# Designing an antibody Fv against cytochrome b-c1 complex subunit 6

The target is cytochrome b-c1 complex subunit 6 from Ancylostomatidae.

Target sequence: MPGDDEPLEEGVDQVKQWRERCAEQFTDLKARLDECNDRVNSRKETTETCVEELWDYVEQLDKCAIRKAFLSLK

Starting heavy (HC) and light (LC) chains, each numbered sequentially: VH: QVQLQQPGAELVKPGASVKLSCKASGYISLITTDNWVKQRPGQGLEWIGNIIAEFDIINYNEKFKRKATLTVDTSSSTAYMQLSSLTSDDSAVYYCVRAAIVLSGLTYWGQGTLVTVSA VL: DIVMTQAAPSVSVTPGESVSISCRSSKSLLGSNGYRYLYWFLQRPGQSPQLLIYRASNRASGVPDRFSGSGSGTAFTLRISRVEAEDVGVYYCLQDNILTGTFGAGTKLELK

This is the structural model for those sequences.
């Protein structure tokens, strides 16, 4: 992946840095979350939640970040 | 390893407000939730609400929506809960809880703050 | 709103034997990702709650393998084998889907 070969910033959390890079793989999930949040936040009262969109995004993002962090320890 | 530090006790008068703090030491690099839980003496646990600071998302149990206000100061790693218009029903131990979303086995509890509302 | 029901307020067990604690939800806790958003906690006397089981069946770090969780959409069970004195306390189930949380009323485990 582009960006995977770039050095990490020293002294900064490696998993967090990998998470930022992983986000480029999940722009569709981010867009679905953003659309849901925009819809819910534009209303004074609603029973709709963005549970599924948030869970889907966070799960993929952190799983990707953890995997890349472990692989970088070679 | 994360440790959550809470004041042991707060004594407050009816009608007043109190702001409870929860300071984290240690760090979880995964995305987390900061939660608050109420337990009245001899009673069960009640979830009050949470904050997901990474996304600026705040959720409340409807029962507490007009009672509690949750905030987080990320620069000091401190979560806060303000309780307003205190009554004797608000006398309880209040726990803060930090949990990782993906690895939800990583869940840490504070020792609790005993809030006593008395005239 | 999801209601969590622990029908038994207490259970009694002879040390060394097994016990099961039940929890039901008013709505399915199974997410589209296959996860079940159900957690079990133990609160020993005078202590903060301790996570035992996350996502219905996964033991938290440091929890002995004599604790196991099972269930599906709306019915969940915590099983404790070879019960020891240190297992005494109140067991709570929790629904937690990140945006909402609801505890059951708790089930107290007592030794005979």
């Amino acid at each position: 992946m582009p960006g995977d070969d770039e050095p990490l910033e020293e002294g900064v959390d490696q998993v967090k840095q990998w998470r930022e890079r992983c986000a480029e793989q999940f722009t569709d999930l981010k867009a679905r979350l953003d659309e849901c949040n925009d819809r819910v936040n534009s209303r004074k009262e609603t029973t709709e939640t963005c549970v599924e969109e948030l869970w889907d995004y966070v799960e993929q993002l952190d799983k990707c970040a953890i995997r890349k962090a472990f692989l970088s320890l070679k | 390893q994360v440790q959550l530090q809470q004041p042991g006790a707060e004594l407050v008068k009816p009608g007043a407000s109190v702001k409870l703090s929860c300071k984290a030491s240690g760090y979880i690099s995964l995305i987390t939730t900061d939660n608050w839980v109420k337990q009245r003496p001899g009673q069960g646990l009640e979830w009050i609400g949470n904050i997901i600071a990474e996304f600026d998302i705040i959720n409340y149990n409807e029962k507490f929506k007009r009672k509690a206000t949750l905030t987080v100061d990320t620069s000091s790693s401190t979560a806060y809960m303000q309780l307003s218009s205190l009554t004797s029903d608000d006398s309880a131990v209040y726990y803060c809880v930090r949990a990782a979303i993906v690895l939800s086995g990583l869940t840490y509890w504070g020792q609790g703050t005993l809030v006593t509302v008395s005239a | 709103d999801i209601v969590m029901t622990q029908a038994a307020p207490s259970v009694s067990v002879t040390p060394g034997e097994s016990v099961s604690i039940s929890c039901r939800s008013s709505k399915s806790l199974l997410g589209s990702n296959g996860y079940r958003y159900l957690y079990w906690f133990l609160q020993r006397p005078g202590q903060s709650p301790q996570l035992l089981i996350y996502r219905a069946s996964n033991r938290a770090s440091g929890v002995p393998d004599r604790f196991s969780g099972s269930g599906s959409g709306t019915a969940f069970t915590l099983r404790i084998s070879r019960v020891e004195a240190e297992d005494v306390g109140v067991y709570y189930c929790l629904q937690d889907n990140i945006l909402t949380g609801t505890f059951g009323a708790g089930t107290k485990l007592e030794l005979k």

The structures and binding effects described here may be plausible, but all are computed and none is measured.

## CDR-H1 and the light-chain loops

The first variant changes HC S to Y at position 29 and HC I to K at position 31, for a large predicted loss. In the starting design, HC S29 touches the target's V15 and forms a backbone hydrogen bond with its R19. HC I31 lies against target R19, V58 and D62, with a backbone hydrogen bond to D62. The variant cannot be placed reliably, so crowding or a partly buried charge is only a possible explanation. The start remains the incumbent, the design to beat.

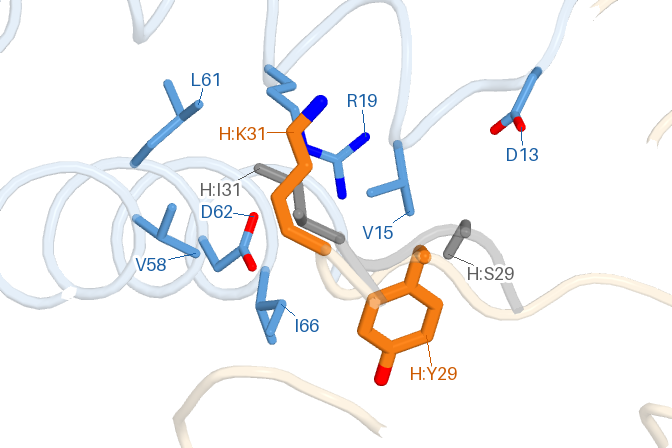
HC S29Y and I31K near target V15, R19, V58 and D62, with old side chains gray, new ones orange and target residues blue. Dashes in these pictures mark polar contacts in a single prediction; the text counts only contacts that most of the models share.

Mutating LC N to Y at position 97 and LC L to I at position 99 is expected to give a weaker binder. Both original CDR-L3 residues rest against target V51. LC I99 keeps that contact and adds T49, but LC Y97 only grazes E52. LC Y35 and I98 also lose target W55, suggesting a disturbance beyond the mutated sites.

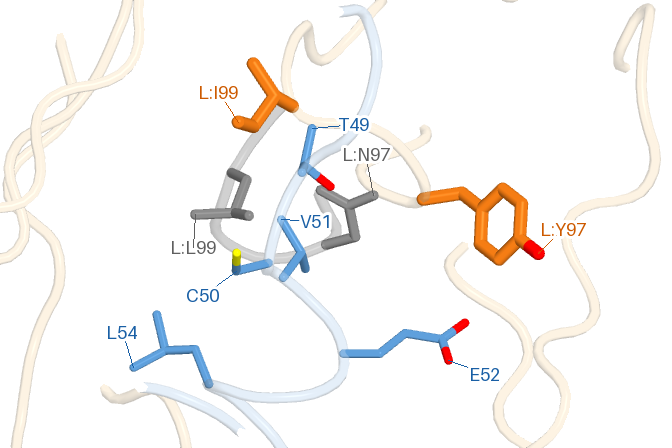
LC N97Y and L99I beside target T49, V51 and E52.

LC S to H at position 32, with LC A to G at position 56, brings a predicted gain. LC S32 hydrogen-bonds to target E52, whereas the larger histidine lies against it and forms a backbone hydrogen bond. LC Y37 also gains target V51. LC position 56 has no lasting contact in either form, making histidine the likelier contributor. This variant becomes the incumbent.

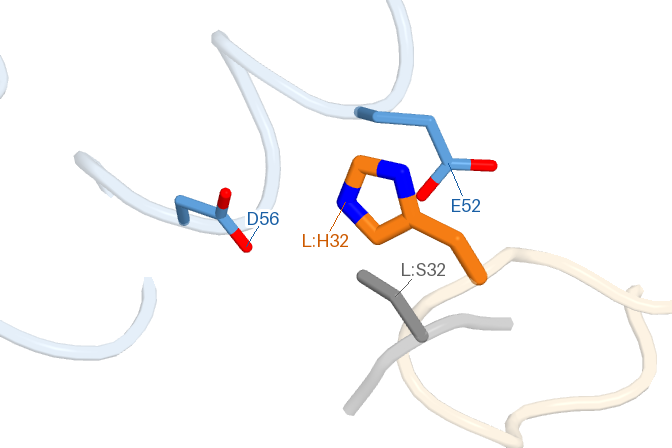
LC S32H with target E52 and D56.

With HC Y to H at position 27 and LC I to L at position 98, predicted binding is essentially unchanged. Histidine preserves the tyrosine's hydrogen bond to target D13 but loses its packing. Leucine keeps the isoleucine's contact with target W55 and adds L54. The changes may be harmless or may cancel, and the incumbent stays.

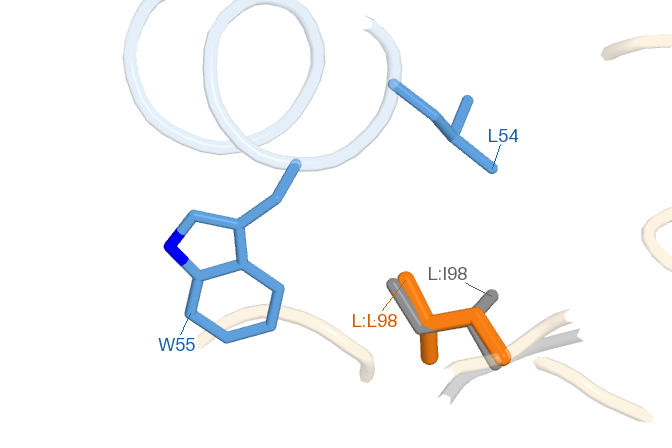
LC I98L with target L54 and W55.

LC G to N at position 31 and LC N to S at position 33 likewise make no appreciable predicted difference and are not kept. Before and after, these CDR-L1 positions only skim the target around E52, W55 and D56. A new hydrogen bond from LC H32 to target D56 brings no evident net benefit.

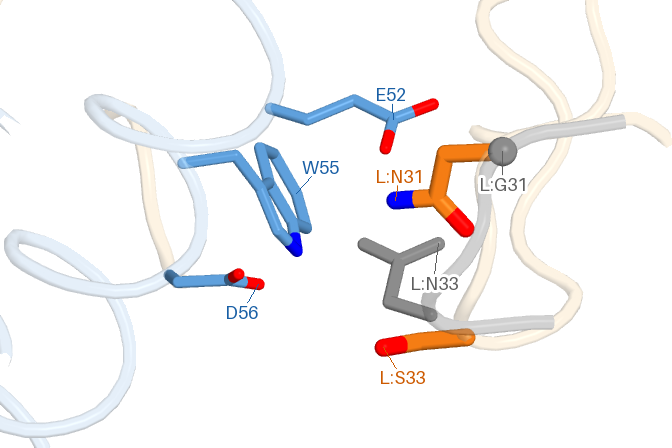
LC G31N and N33S near target E52, W55 and D56.

## The helical surface around W55, V58 and D62

The variant with HC L to K at position 30 and LC N to L at position 97 is predicted to bind more tightly. Lysine gives up the leucine's contact with target I66 but stays against D62, whose negative charge may suit it. LC L97 loses target V51. Elsewhere, HC S29 reaches target I66, HC E54 meets R19, and LC H32 adds a hydrogen bond to E52. Their separate effects are unknown, but both mutations enter the incumbent.

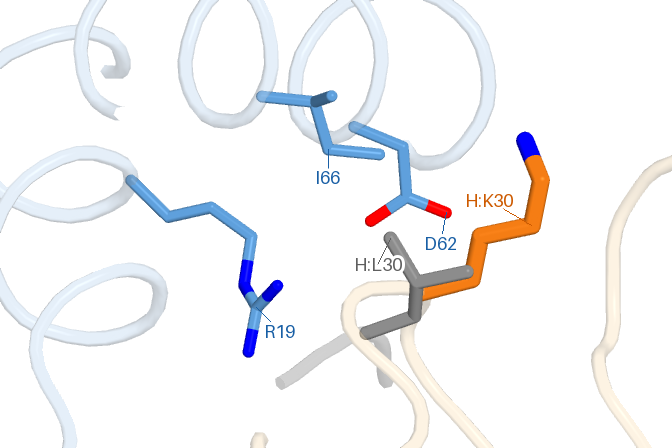
HC L30K near target R19, D62 and I66.

Changing HC I to L at position 31 and LC Y to Q at position 35 leaves predicted binding level, so the incumbent holds. Leucine reproduces the isoleucine's contacts with target R19, V58 and D62, consistent with their similar size and character. Glutamine retains little of the tyrosine's contact with target W55, suggesting that this ring is dispensable.

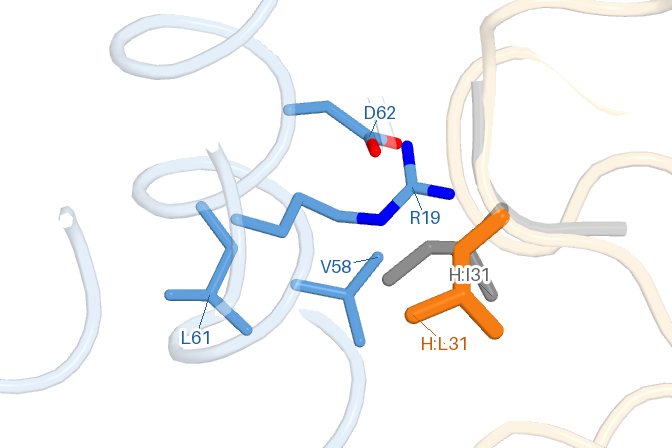
HC I31L among target R19, V58, L61 and D62.

A predicted loss follows HC Y to F at position 27 and HC V to G at position 102. Phenylalanine still touches target D13 but lacks the hydroxyl to hydrogen-bond with it. In CDR-H3, HC V102 covers target W55, V58 and E59, and glycine surrenders all of this. Either removal could be costly.

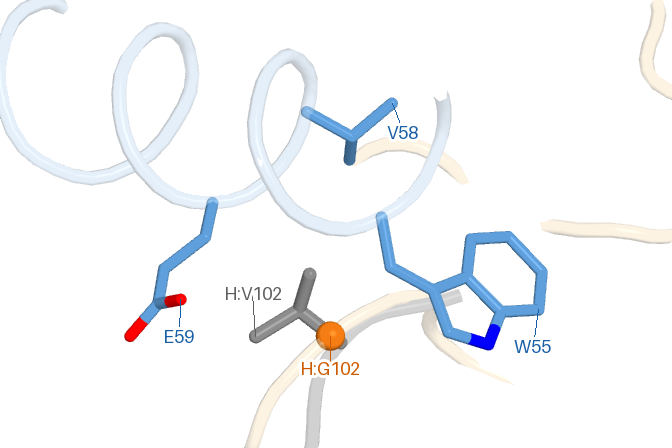
HC V102G opposite target W55, V58 and E59.

HC V to P at position 102, paired with LC L to F at position 99, is also expected to make a weaker binder. Proline keeps target W55 but loses V58 and E59. Phenylalanine keeps target V51 and L54 but loses C50. Despite some gains nearby, both rings appear to fit less well than the branched side chains they replace.

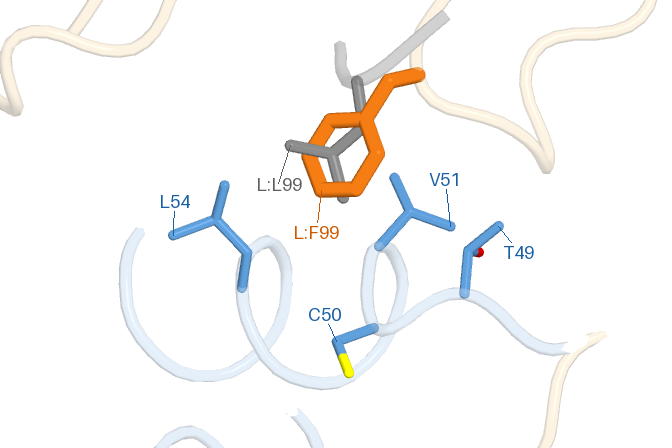
LC L99F beside target C50, V51 and L54.

With HC F to Y at position 55 and LC Y to S at position 37, the design is predicted to bind much more weakly. HC F55, in CDR-H2, sits among target L54, Y57, V58 and L61. Tyrosine retains only L54 and V58, perhaps because its hydroxyl suits this hydrophobic patch poorly. Serine also abandons the LC Y37 contacts with target E52 and W55, so the cause is not isolated.

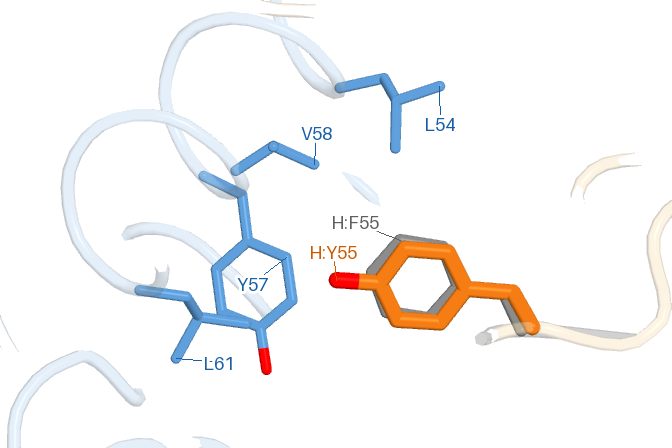
HC F55Y with target L54, Y57, V58 and L61.

HC Y to I at position 27 and HC I to W at position 52 produce a large predicted loss. Isoleucine cannot supply the tyrosine's hydrogen bond to target D13, and tryptophan adds considerable bulk where HC I52 just brushes target L54. Without a dependable model of this complex, these explanations are tentative.

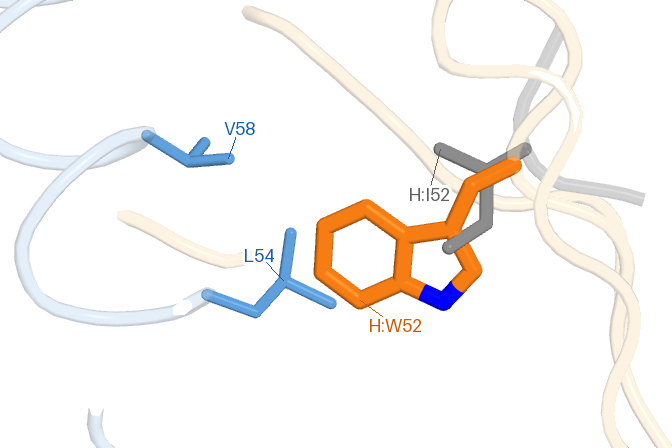
HC I52W near target L54 and V58.

## CDR-H1, CDR-L1 and their neighbors

Mutating HC S to D at position 29 and LC Y to Q at position 37 is expected to yield a stronger binder. Aspartate keeps the serine's contacts with target V15 and I66 and its backbone hydrogen bond to R19, whose positive charge may favor it. Glutamine loses target E52 and W55, so the LC Y37 contacts appear expendable. Meanwhile, HC K30 reaches target I66, and HC I101 gains packing and a backbone hydrogen bond with W55 as LC I98 leaves it. This rearrangement may explain the result, and the variant becomes the incumbent.

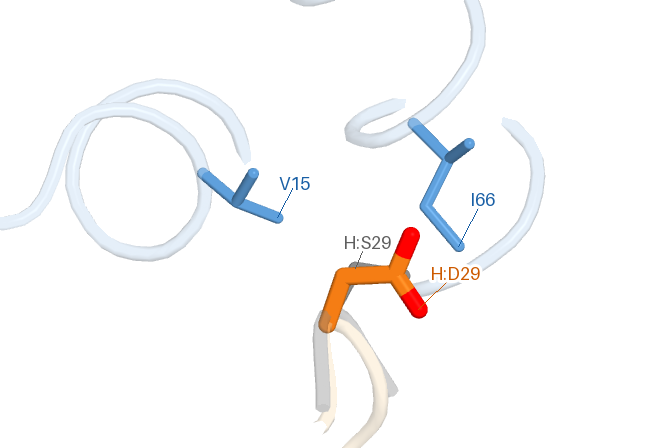
HC S29D with target V15 and I66.

Predicted binding holds steady with LC L to P at position 30 and LC N to S at position 33, and neither is adopted. Proline settles against target V51 and E52, where leucine only grazed E52. However, serine drops the hydrogen bond that LC N33 now makes to target D56, and LC H32 loses its backbone bond to E52. These effects may offset each other.

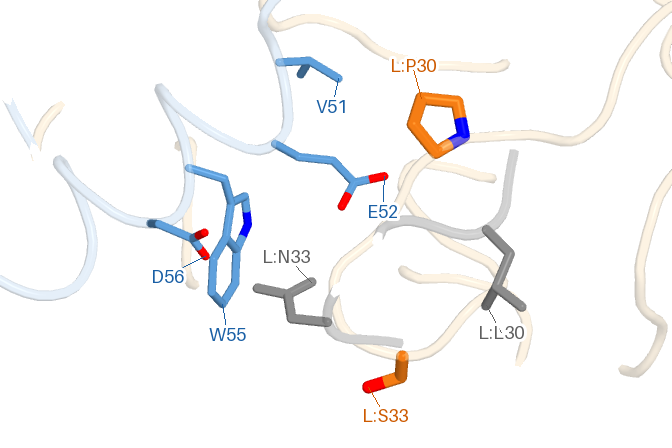
LC L30P and N33S near target V51, E52 and D56.

The variant carrying HC I to Y at position 31 and LC D to G at position 96 is expected to be a far weaker binder. Tyrosine keeps the isoleucine's contacts and adds target L61, while glycine removes a marginal contact with V51. Yet HC K30 loses target I66 and HC I101 loses W55. The larger ring may displace its neighbors, or the glycine may loosen CDR-L3.

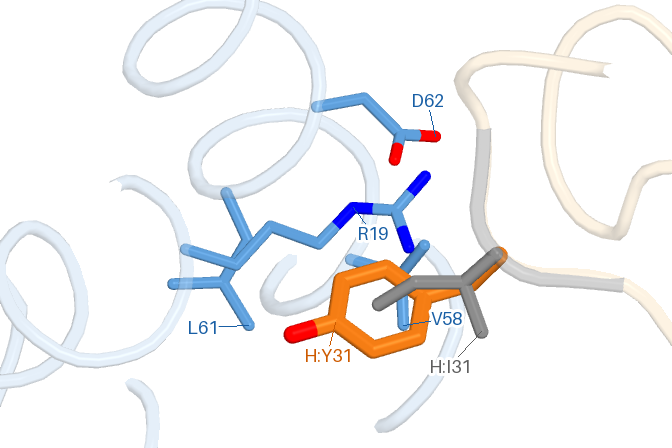
HC I31Y among target R19, V58, L61 and D62.

## Contacts at W55, R19 and V51

HC I to Y at position 101, together with LC Y to V at position 35, gives a large predicted loss. HC I101 lies against target W55 and V58 and forms a backbone hydrogen bond with W55, whereas tyrosine scarcely reaches W55. Valine preserves the LC Y35 contact with target W55, so the CDR-H3 mutation is the likelier cause.

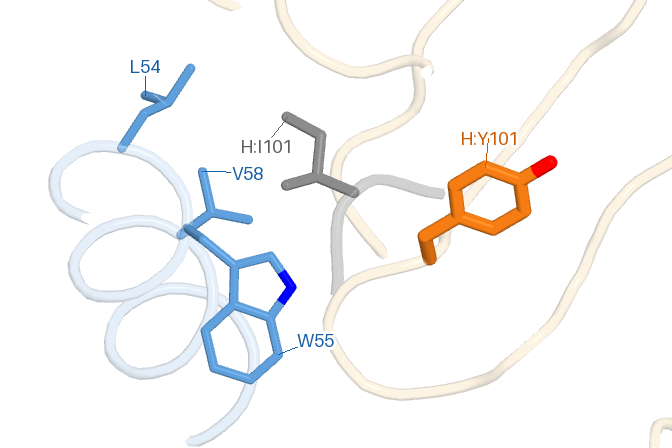
HC I101Y near target L54, W55 and V58.

After HC E to F at position 54 and LC Y to I at position 35, the design is predicted to bind more weakly. Phenylalanine spreads across target K16, R19 and E20 but cannot make the glutamate's salt bridge with R19. Isoleucine still touches target W55, although LC N33 loses its hydrogen bond to D56. Broader contact apparently fails to repay these polar interactions.

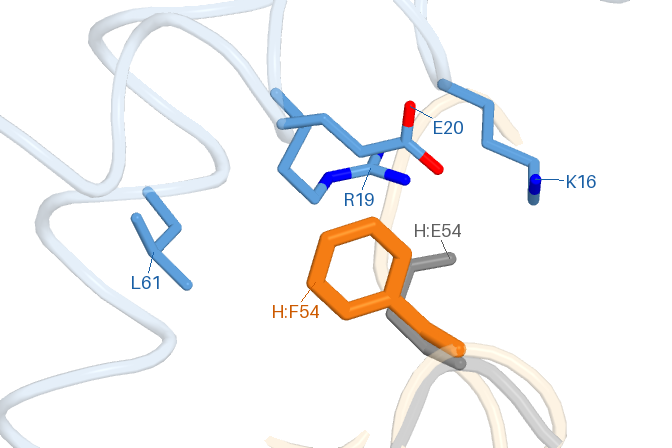
HC E54F beside target K16, R19 and E20.

LC I to R at position 98 and LC L to R at position 99 lead to a large predicted loss. The original residues share target V51, with LC L99 also covering C50 and L54. The arginines instead reach the target loop, LC R98 bonding to the T47 backbone and LC R99 touching T49. CDR-H3 contacts with target W55 are lost too. Long, charged side chains seem ill suited to this hydrophobic patch, even on an acidic target.

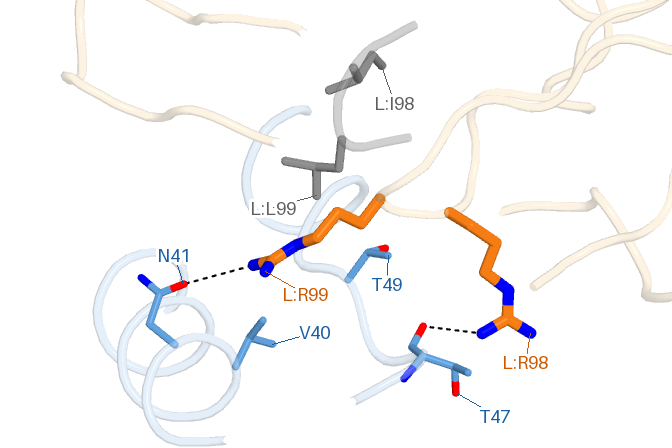
LC I98R and L99R near target T47 and T49, with the old binder overlaid on the new pose.

## What the target wants from a binder

The best design carries HC S29D and L30K with LC S32H, Y37Q, A56G and N97L. It is predicted to bind much more tightly than the start, with moderate confidence in the modelled interface.

Final sequences: VH: QVQLQQPGAELVKPGASVKLSCKASGYIDKITTDNWVKQRPGQGLEWIGNIIAEFDIINYNEKFKRKATLTVDTSSSTAYMQLSSLTSDDSAVYYCVRAAIVLSGLTYWGQGTLVTVSA VL: DIVMTQAAPSVSVTPGESVSISCRSSKSLLGHNGYRQLYWFLQRPGQSPQLLIYRGSNRASGVPDRFSGSGSGTAFTLRISRVEAEDVGVYYCLQDLILTGTFGAGTKLELK

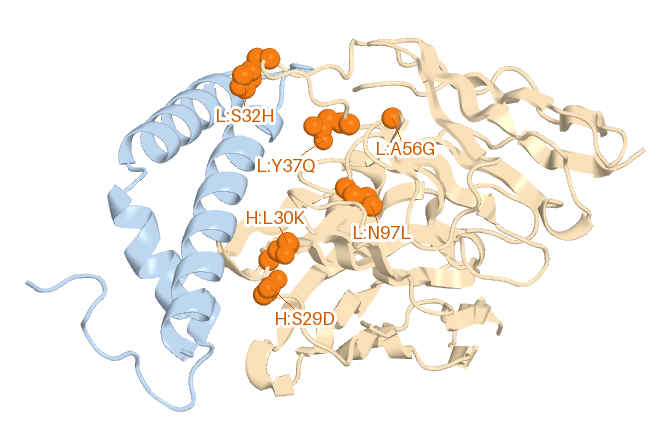
The final complex, with the target pale blue, the binder pale orange and side chains that differ from the start as orange spheres.

Because every variant pairs mutations, preferences at single positions are inferences. The predictions favor hydrophobic side chains of closely matched size across target V51, L54, W55, V58 and L61. These are isoleucine or leucine at HC 31 and LC 98, phenylalanine at HC 55, isoleucine at HC 101, valine at HC 102 and leucine at LC 99.

Around this center, they favor complementary polar groups: a hydrogen-bonding ring at HC 27 for target D13, acids at HC 29 and 54 near R19, lysine at HC 30 beside D62, and histidine at LC 32 for E52 and D56. LC 33, 35 and 37 appear more forgiving.

The predictions argue against larger rings at HC 31, 52 and 101, an added hydroxyl at HC 55, glycine or proline at HC 102, and arginines at LC 98 and 99. A new contact appears to offer little when it costs the established fit around target W55 and V58 or the salt bridge to R19.